# A nanobody against a bacterial Fe-S oxidoreductase

Target, a bacterial Fe-S oxidoreductase: MTKTIDPHRIDGIAITAANKCSFCKGSTCCAYFTHQIDGPRSMEDFDLLLWQISHLNTQVYKDSDGWFLLVNNRCLHVLPGGRCGIYETRPQVCRDHSNGDCEFEGPCGADDFELFFPSYESLLQYCRKRFKNWERRFKKPETKKAARAGA

Starting nanobody (both chains are numbered sequentially): QVQLQESGGGLVQAGDSLRLSCTTSGSTLGINAMGWFRQAPGEEREFGASINTDGSTKYADSVKGRFTISRDNAKNTVYLQMNSLKAEDTAVYYCAASQNFFGSSPKFFAYWGQGTQVTVSS

Here is the predicted structure of the unmutated complex.
Amino acid sequence: MTKTIDPHRIDGIAITAANKCSFCKGSTCCAYFTHQIDGPRSMEDFDLLLWQISHLNTQVYKDSDGWFLLVNNRCLHVLPGGRCGIYETRPQVCRDHSNGDCEFEGPCGADDFELFFPSYESLLQYCRKRFKNWERRFKKPETKKAARAGA
Amino acid sequence: QVQLQESGGGLVQAGDSLRLSCTTSGSTLGINAMGWFRQAPGEEREFGASINTDGSTKYADSVKGRFTISRDNAKNTVYLQMNSLKAEDTAVYYCAASQNFFGSSPKFFAYWGQGTQVTVSS
């Protein structure tokens, strides 16, 4: 009565309940990591975040737990086909991750992101809205007394 | 600064098939996922399908079994094969790109094409 599940094919091979773990690709936990940071408050804090998000694969988000850097890169141990090459000895964070939770949700559900900055420009626009003097945030050059130290 | 261009839309009858194409140009540095979204008049954009650079795919429930996303890296092109089309599939279809390997919300996609109209008549 139950039909073979086959709207999804990989290289002409039907994906069924019996073989789906062998073709599981892209465990979401293997495609990024996050690092919690102190919540930015000042224009200087956000200027530092702009520098960080200037780097490839680096994004920033906020959820109910706080602010995070998000780095989109593939785990060294992911094999072709999405399997973990060190499965039996993988770090605890990987063991705690449920296979059923989040094929597409990332570090939290899409609705749980309070702020998400997919690009440099998105964070820049946020800064401009948040701080009326954003364009004047830069520090003045040091005076001549301090310049002796830089010679 | 990736640029995305869709093609292949048009008018078809219910039950027909169409293949949409999305060609990328410019820099794809840091692009880790490509997706197709659609928007019917008066509606919000909704997720259709996505494909990561590792080949993994995800589909909205409304299109599973009928639509297939695929990629040809040699042609810098992502395809959406749409079979068994229904009147409710009528929409403007948008190609989008993301630095994330995850996510089906439009918020995760920083780059968008202009869209191509698909109209399915009964």

All structures here are computer models, and every effect on binding is predicted from their interfaces rather than measured.

## CDR3 and the target's N57, Q59 and N72

The first design combines L29F in CDR1 with Q99R and N100D in CDR3. In the parent, the best design so far, L29 rests against the target's L56, Q99 hydrogen-bonds to the backbone of target N57 and P118, and N100 hydrogen-bonds to target Q59 and N72. The design ranks far lower, and its placement on the target is uncertain. Replacing neutral amides with charged groups may upset the hydrogen bonding, though the larger residue at 29 could also contribute.

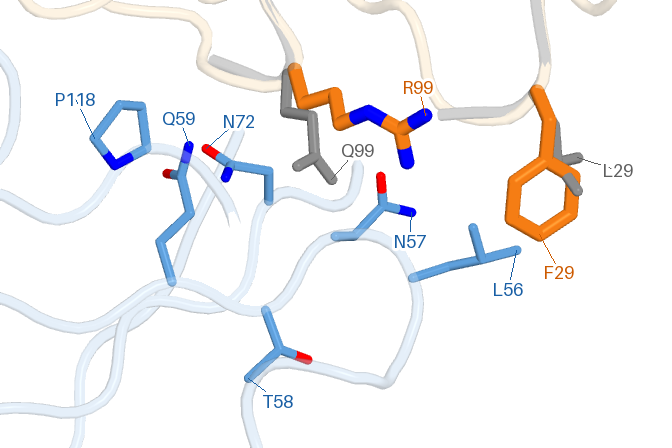
Q99R and L29F laid onto the parent's pose near target L56, N57 and P118, with old side chains gray, new ones orange and target residues blue. The close-ups each come from a single predicted structure, whose polar contacts are dashed; some don't hold up in repeat predictions, and the text doesn't count them.

The next design carries D54T in CDR2 with N100Q and F102M in CDR3. Binder D54 only grazes the target's R74, N100 bonds to target Q59 and N72, and F102 lies against target T28, Y32 and P107. The combination is predicted to be severely damaging, and no reliable binding mode emerges. Glutamine keeps the amide but extends its reach, while methionine gives up a flat, rigid ring. Either could spoil the fit, as could the lost charge at 54.

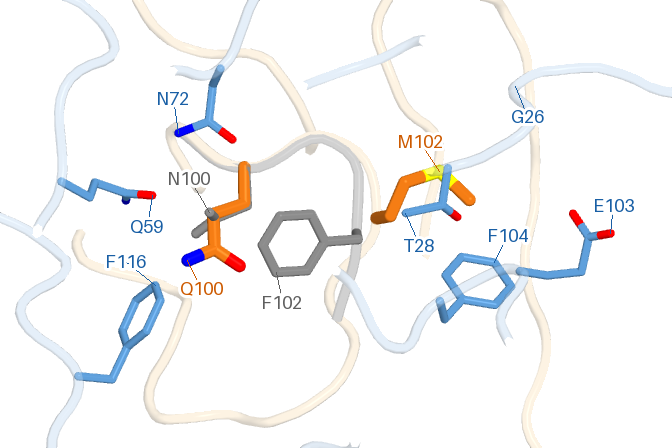
F102M and N100Q superimposed on the parent's pose, with target T28, Q59 and N72.

## The margins of the interface

G30H, S50W and T53D alter CDR1 and CDR2. The binder's G30 brushes the target's N57, while S50 and T53 have no consistent partner. This design ranks lower and cannot be placed with confidence. Contacts offer little explanation, although added bulk or the loss of glycine's flexibility might disturb the loops.

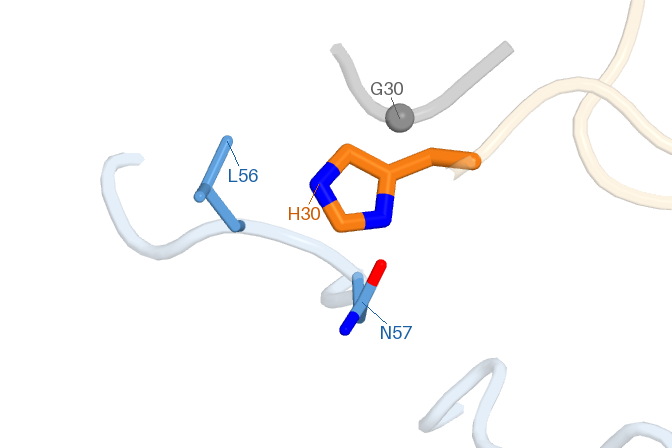
G30H beside target L56 and N57.

Y59V in CDR2 is paired with S105R in CDR3, replacing two binder residues that make no lasting contact with the target. The pair is predicted to be damaging. The modelled orientation is unreliable, so neither substitution can be tied to a particular interaction.

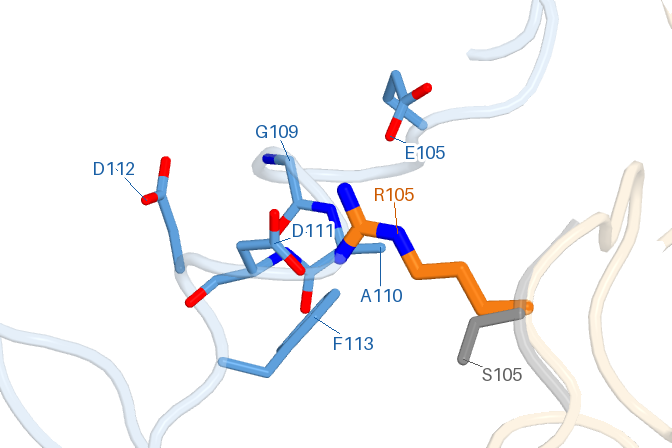
S105R laid onto the parent's pose near target E105, A110 and D111.

N32L replaces a CDR1 residue that hydrogen-bonds to the target's N57, and K58W a CDR2 residue at the edge of target E105. Together they rank below the parent, with no dependable pose. Leucine's side chain cannot hydrogen-bond, and tryptophan removes a positive charge near an acid, but their effects cannot be separated.

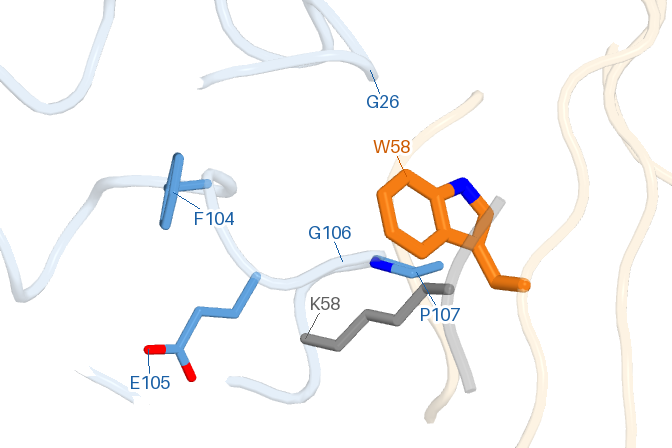
K58W near target F104, E105 and G106.

S105R is now made alone, again replacing a serine with no regular partner on the target. It ranks lower, so the arginine is unfavorable even without Y59V. The target's E105 and D111 are nearby, but the model is too uncertain to establish any salt bridge. Opposite charge in the neighborhood is apparently not enough.

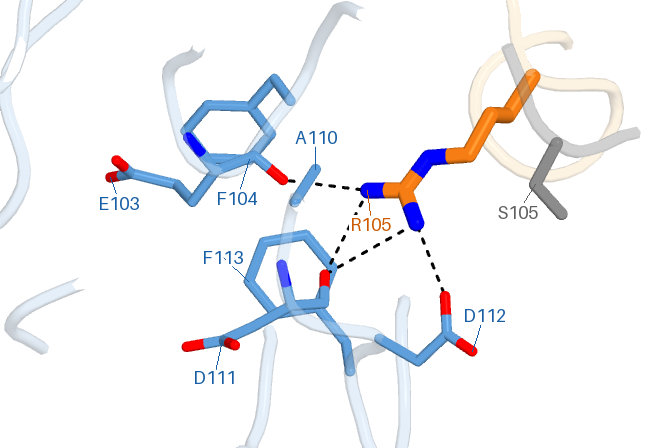
S105R with target F104, A110 and D111.

N32H, also alone, exchanges the binder amide that bonds to target N57 for an imidazole. In this parent it is predicted to be damaging, and the pose is poorly defined. Histidine can both donate and accept hydrogen bonds, but its ring may be harder to accommodate in this setting.

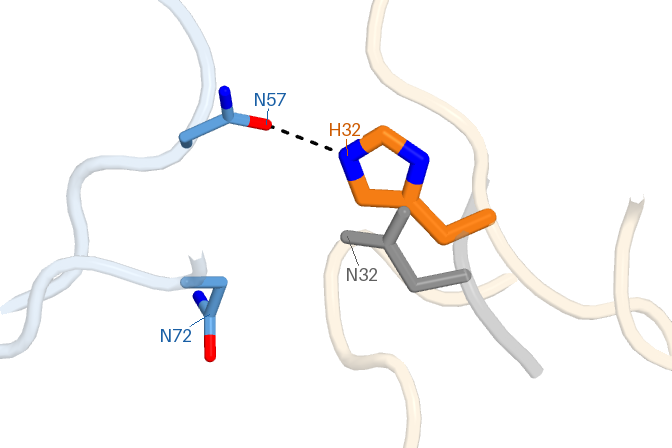
N32H next to target N57 and N72.

D54R reverses the charge of the binder residue bordering target R74, while A110K lengthens a CDR3 residue that sits against target P118. The design falls far down the ranking and finds no convincing orientation. Repulsion between the arginines is one plausible cause, and crowding of the proline by lysine is another.

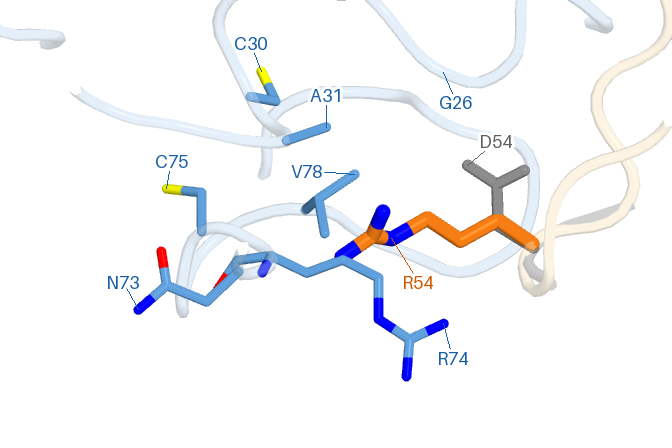
D54R superimposed on the parent's pose near target N73 and R74.

## CDR3 and the target's 104–116 segment

S105L, F108L and F109Y all lie in CDR3. Of the old residues, only F108 engages the target consistently, packing against its A110, F113 and F116. The design ranks higher and becomes the parent.

L105 now packs against target A110 and D111, and L108 against target P107 and F116, while Y109 has no steady partner. The target's F104 gains contacts with the binder's framework F47 and with binder S104, which also forms a main-chain hydrogen bond to it. Binder F102 loses touch with target Y32. The loop seems to settle against a broader stretch of the target, though no single substitution can take the credit.

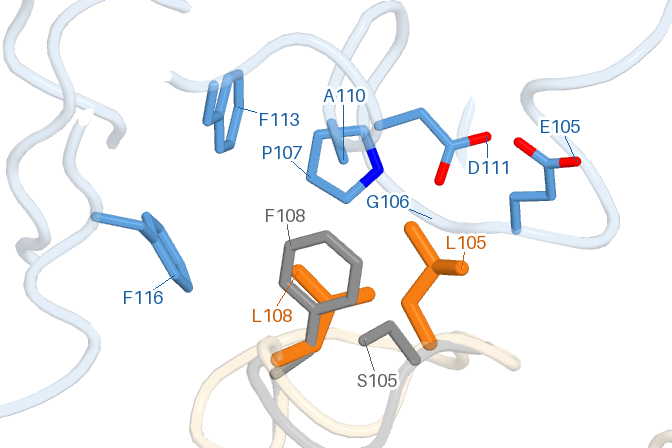
F108L and S105L among target P107, A110, D111, F113 and F116.

F101W enlarges a CDR3 ring that, in the new parent, touches the target's A31, N72 and N73. The substitution is predicted to be advantageous and is carried forward. W101 packs against target A31, N72 and R74 and hydrogen-bonds to the backbone of N72. Its neighbor F102 regains target Y32 and adds target A31 and G106. The likely advantage is that indole offers both a wider face and an NH donor, which phenylalanine's ring lacks.

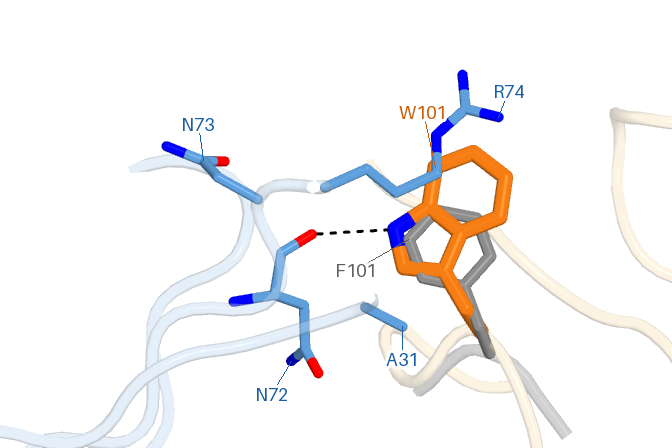
F101W with target A31, N72, N73 and R74.

L105G removes a binder side chain that now packs against target E105, A110 and D111, at a residue whose main chain also bonds to that of E105. The design ranks far lower. The pose shifts and G105 makes no stable contact. Binder F47 and the main chain of binder S104 lose their interactions with target F104, and binder F102 leaves target G106. Leucine probably helps hold the whole loop in place, whereas glycine offers no packing surface and loosens the backbone.

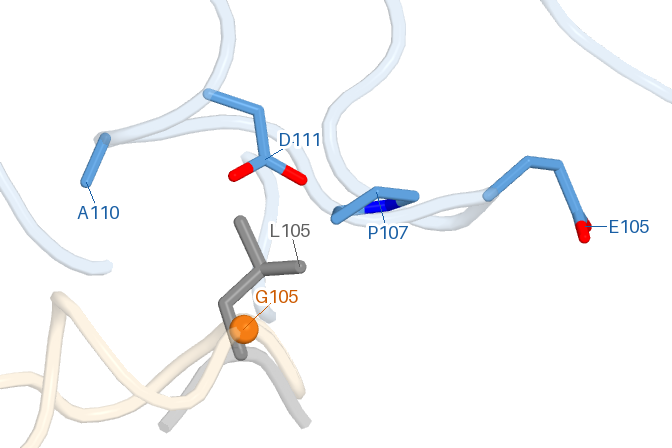
L105G beside target E105, P107, A110 and D111.

Y111E changes a residue at the end of CDR3 that only skims the target's S119. It is predicted to be tolerated, ranking about level with the parent, and is not kept. E111 has no persistent contact, and the main-chain bond between binder L105 and target E105 disappears. The tyrosine appears to contribute little.

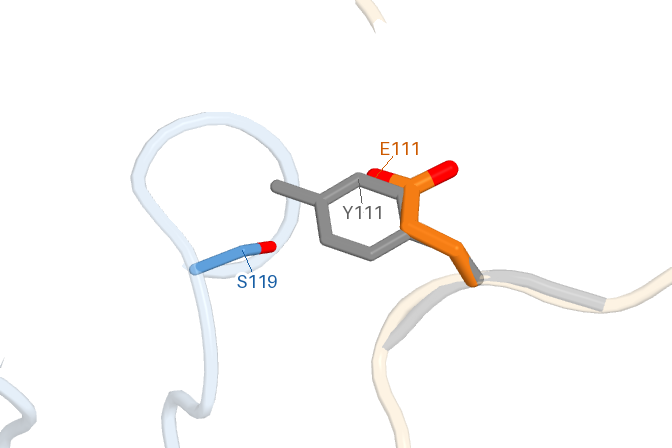
Y111E near target S119.

## The surface around target N72 and F116

N100S shortens the binder side chain that bonds to target Q59 and N72, and L108K puts a charge where leucine meets target P107 and F116. The prediction is severe damage, with no trustworthy pose. Serine may be too short to reach its partners, and lysine's charge would be poorly solvated against nonpolar rings. Either could be responsible.

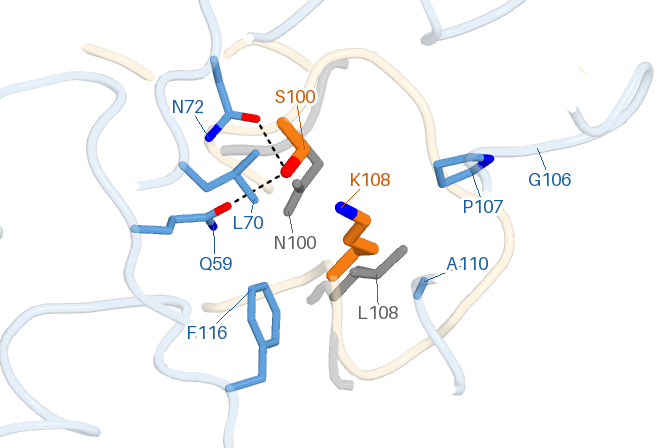
L108K and N100S with target Q59, N72, P107 and F116.

N100D alone keeps the size of the asparagine that links target Q59 and N72, but turns its amide into a carboxylate. It ranks far below the parent, and the model cannot settle on a placement. Aspartate loses the side-chain donor and brings a charge that is costly to bury. Together with the designs containing glutamine and serine, this suggests that the site needs both the chemistry and the length of asparagine.

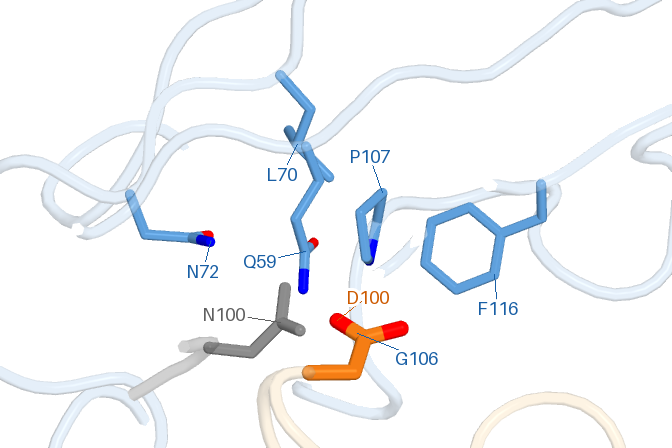
N100D near target Q59, L70 and N72.

## CDR1 at target N57, and CDR3 at target A110

N32H returns, this time with A33L. In the parent, binder N32 hydrogen-bonds to target N57, and A33 has no regular contact with the target. The pair ranks higher and is adopted. H32 preserves the bond to N57, while L33 likewise makes no steady contact, so the contacts do not explain the gain. Leucine might support the loop from within. However, CDR3 has also changed since N32H was tried alone, so the different outcome cannot be assigned to A33L.

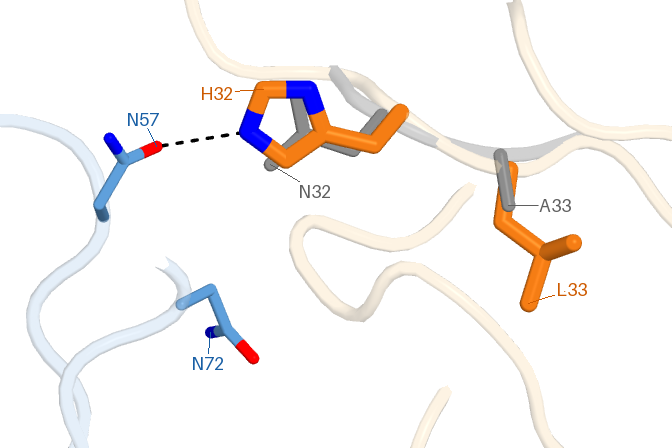
N32H and A33L near target N57 and N72.

K107V replaces a CDR3 lysine that hydrogen-bonds to the backbone of target A110 and lies along target F116. It is predicted to be damaging, and the parent stays. Valine still touches F116 but loses the bond. Binder F102 also gives up target Y32, G106 and P107 while picking up target S27. Lysine seems to serve twice, packing with its hydrocarbon stem and anchoring the loop with its amino group.

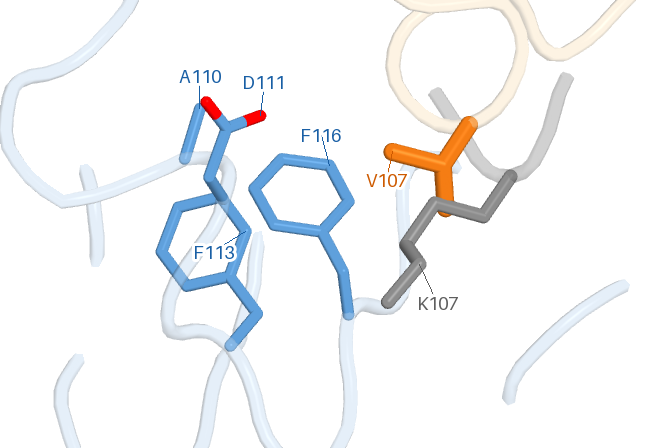
K107V with target A110, D111, F113 and F116.

## The whole interface

The best design overall carries N32H, A33L, F101W, S105L, F108L and F109Y. It ranks far above the starting nanobody, and its interface is predicted with confidence.

Final sequence: QVQLQESGGGLVQAGDSLRLSCTTSGSTLGIHLMGWFRQAPGEEREFGASINTDGSTKYADSVKGRFTISRDNAKNTVYLQMNSLKAEDTAVYYCAASQNWFGSLPKLYAYWGQGTQVTVSS

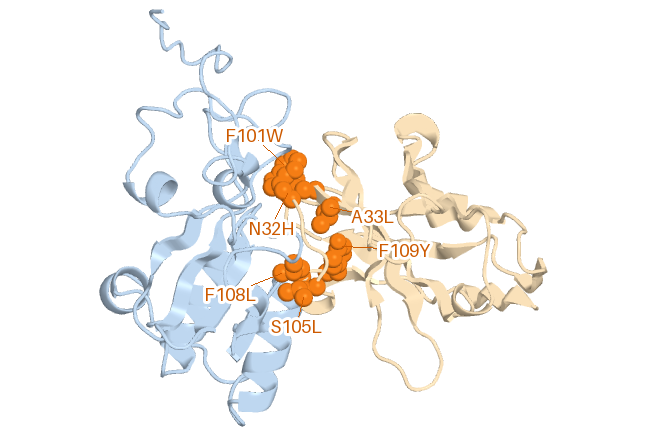
The final complex, with the target pale blue, the binder pale orange and side chains that differ from the start shown as orange spheres.

The predictions favor a binder whose CDR3 carries most of the interface. The clearest preferences, each tested by a single substitution, are asparagine at 100 for the target's Q59 and N72, tryptophan at 101 for its A31, N72 and R74, leucine at 105 for its E105, A110 and D111, and lysine at 107 for its F116 and A110 backbone.

Less directly, the models support an aromatic ring at binder position 102 against target T28, Y32 and P107, a nonpolar side chain at 108 against target P107 and F116, and a small one at 110 against target P118. Binder Q99 and the main chain at 104 and 105 bond to the target's backbone. Outside CDR3, binder L29 covers target L56, F47 and K58 meet target F104, and D54 forms a salt bridge with target R74. Position 32 suits a hydrogen-bonding partner for target N57, with histidine favored only alongside L33 and the revised CDR3.

The predictions argue against aspartate at binder position 100, arginine or glycine at 105, and valine at 107. Positive charges at 54, 99, 108 and 110 are also suspect, although each was tried only in combination.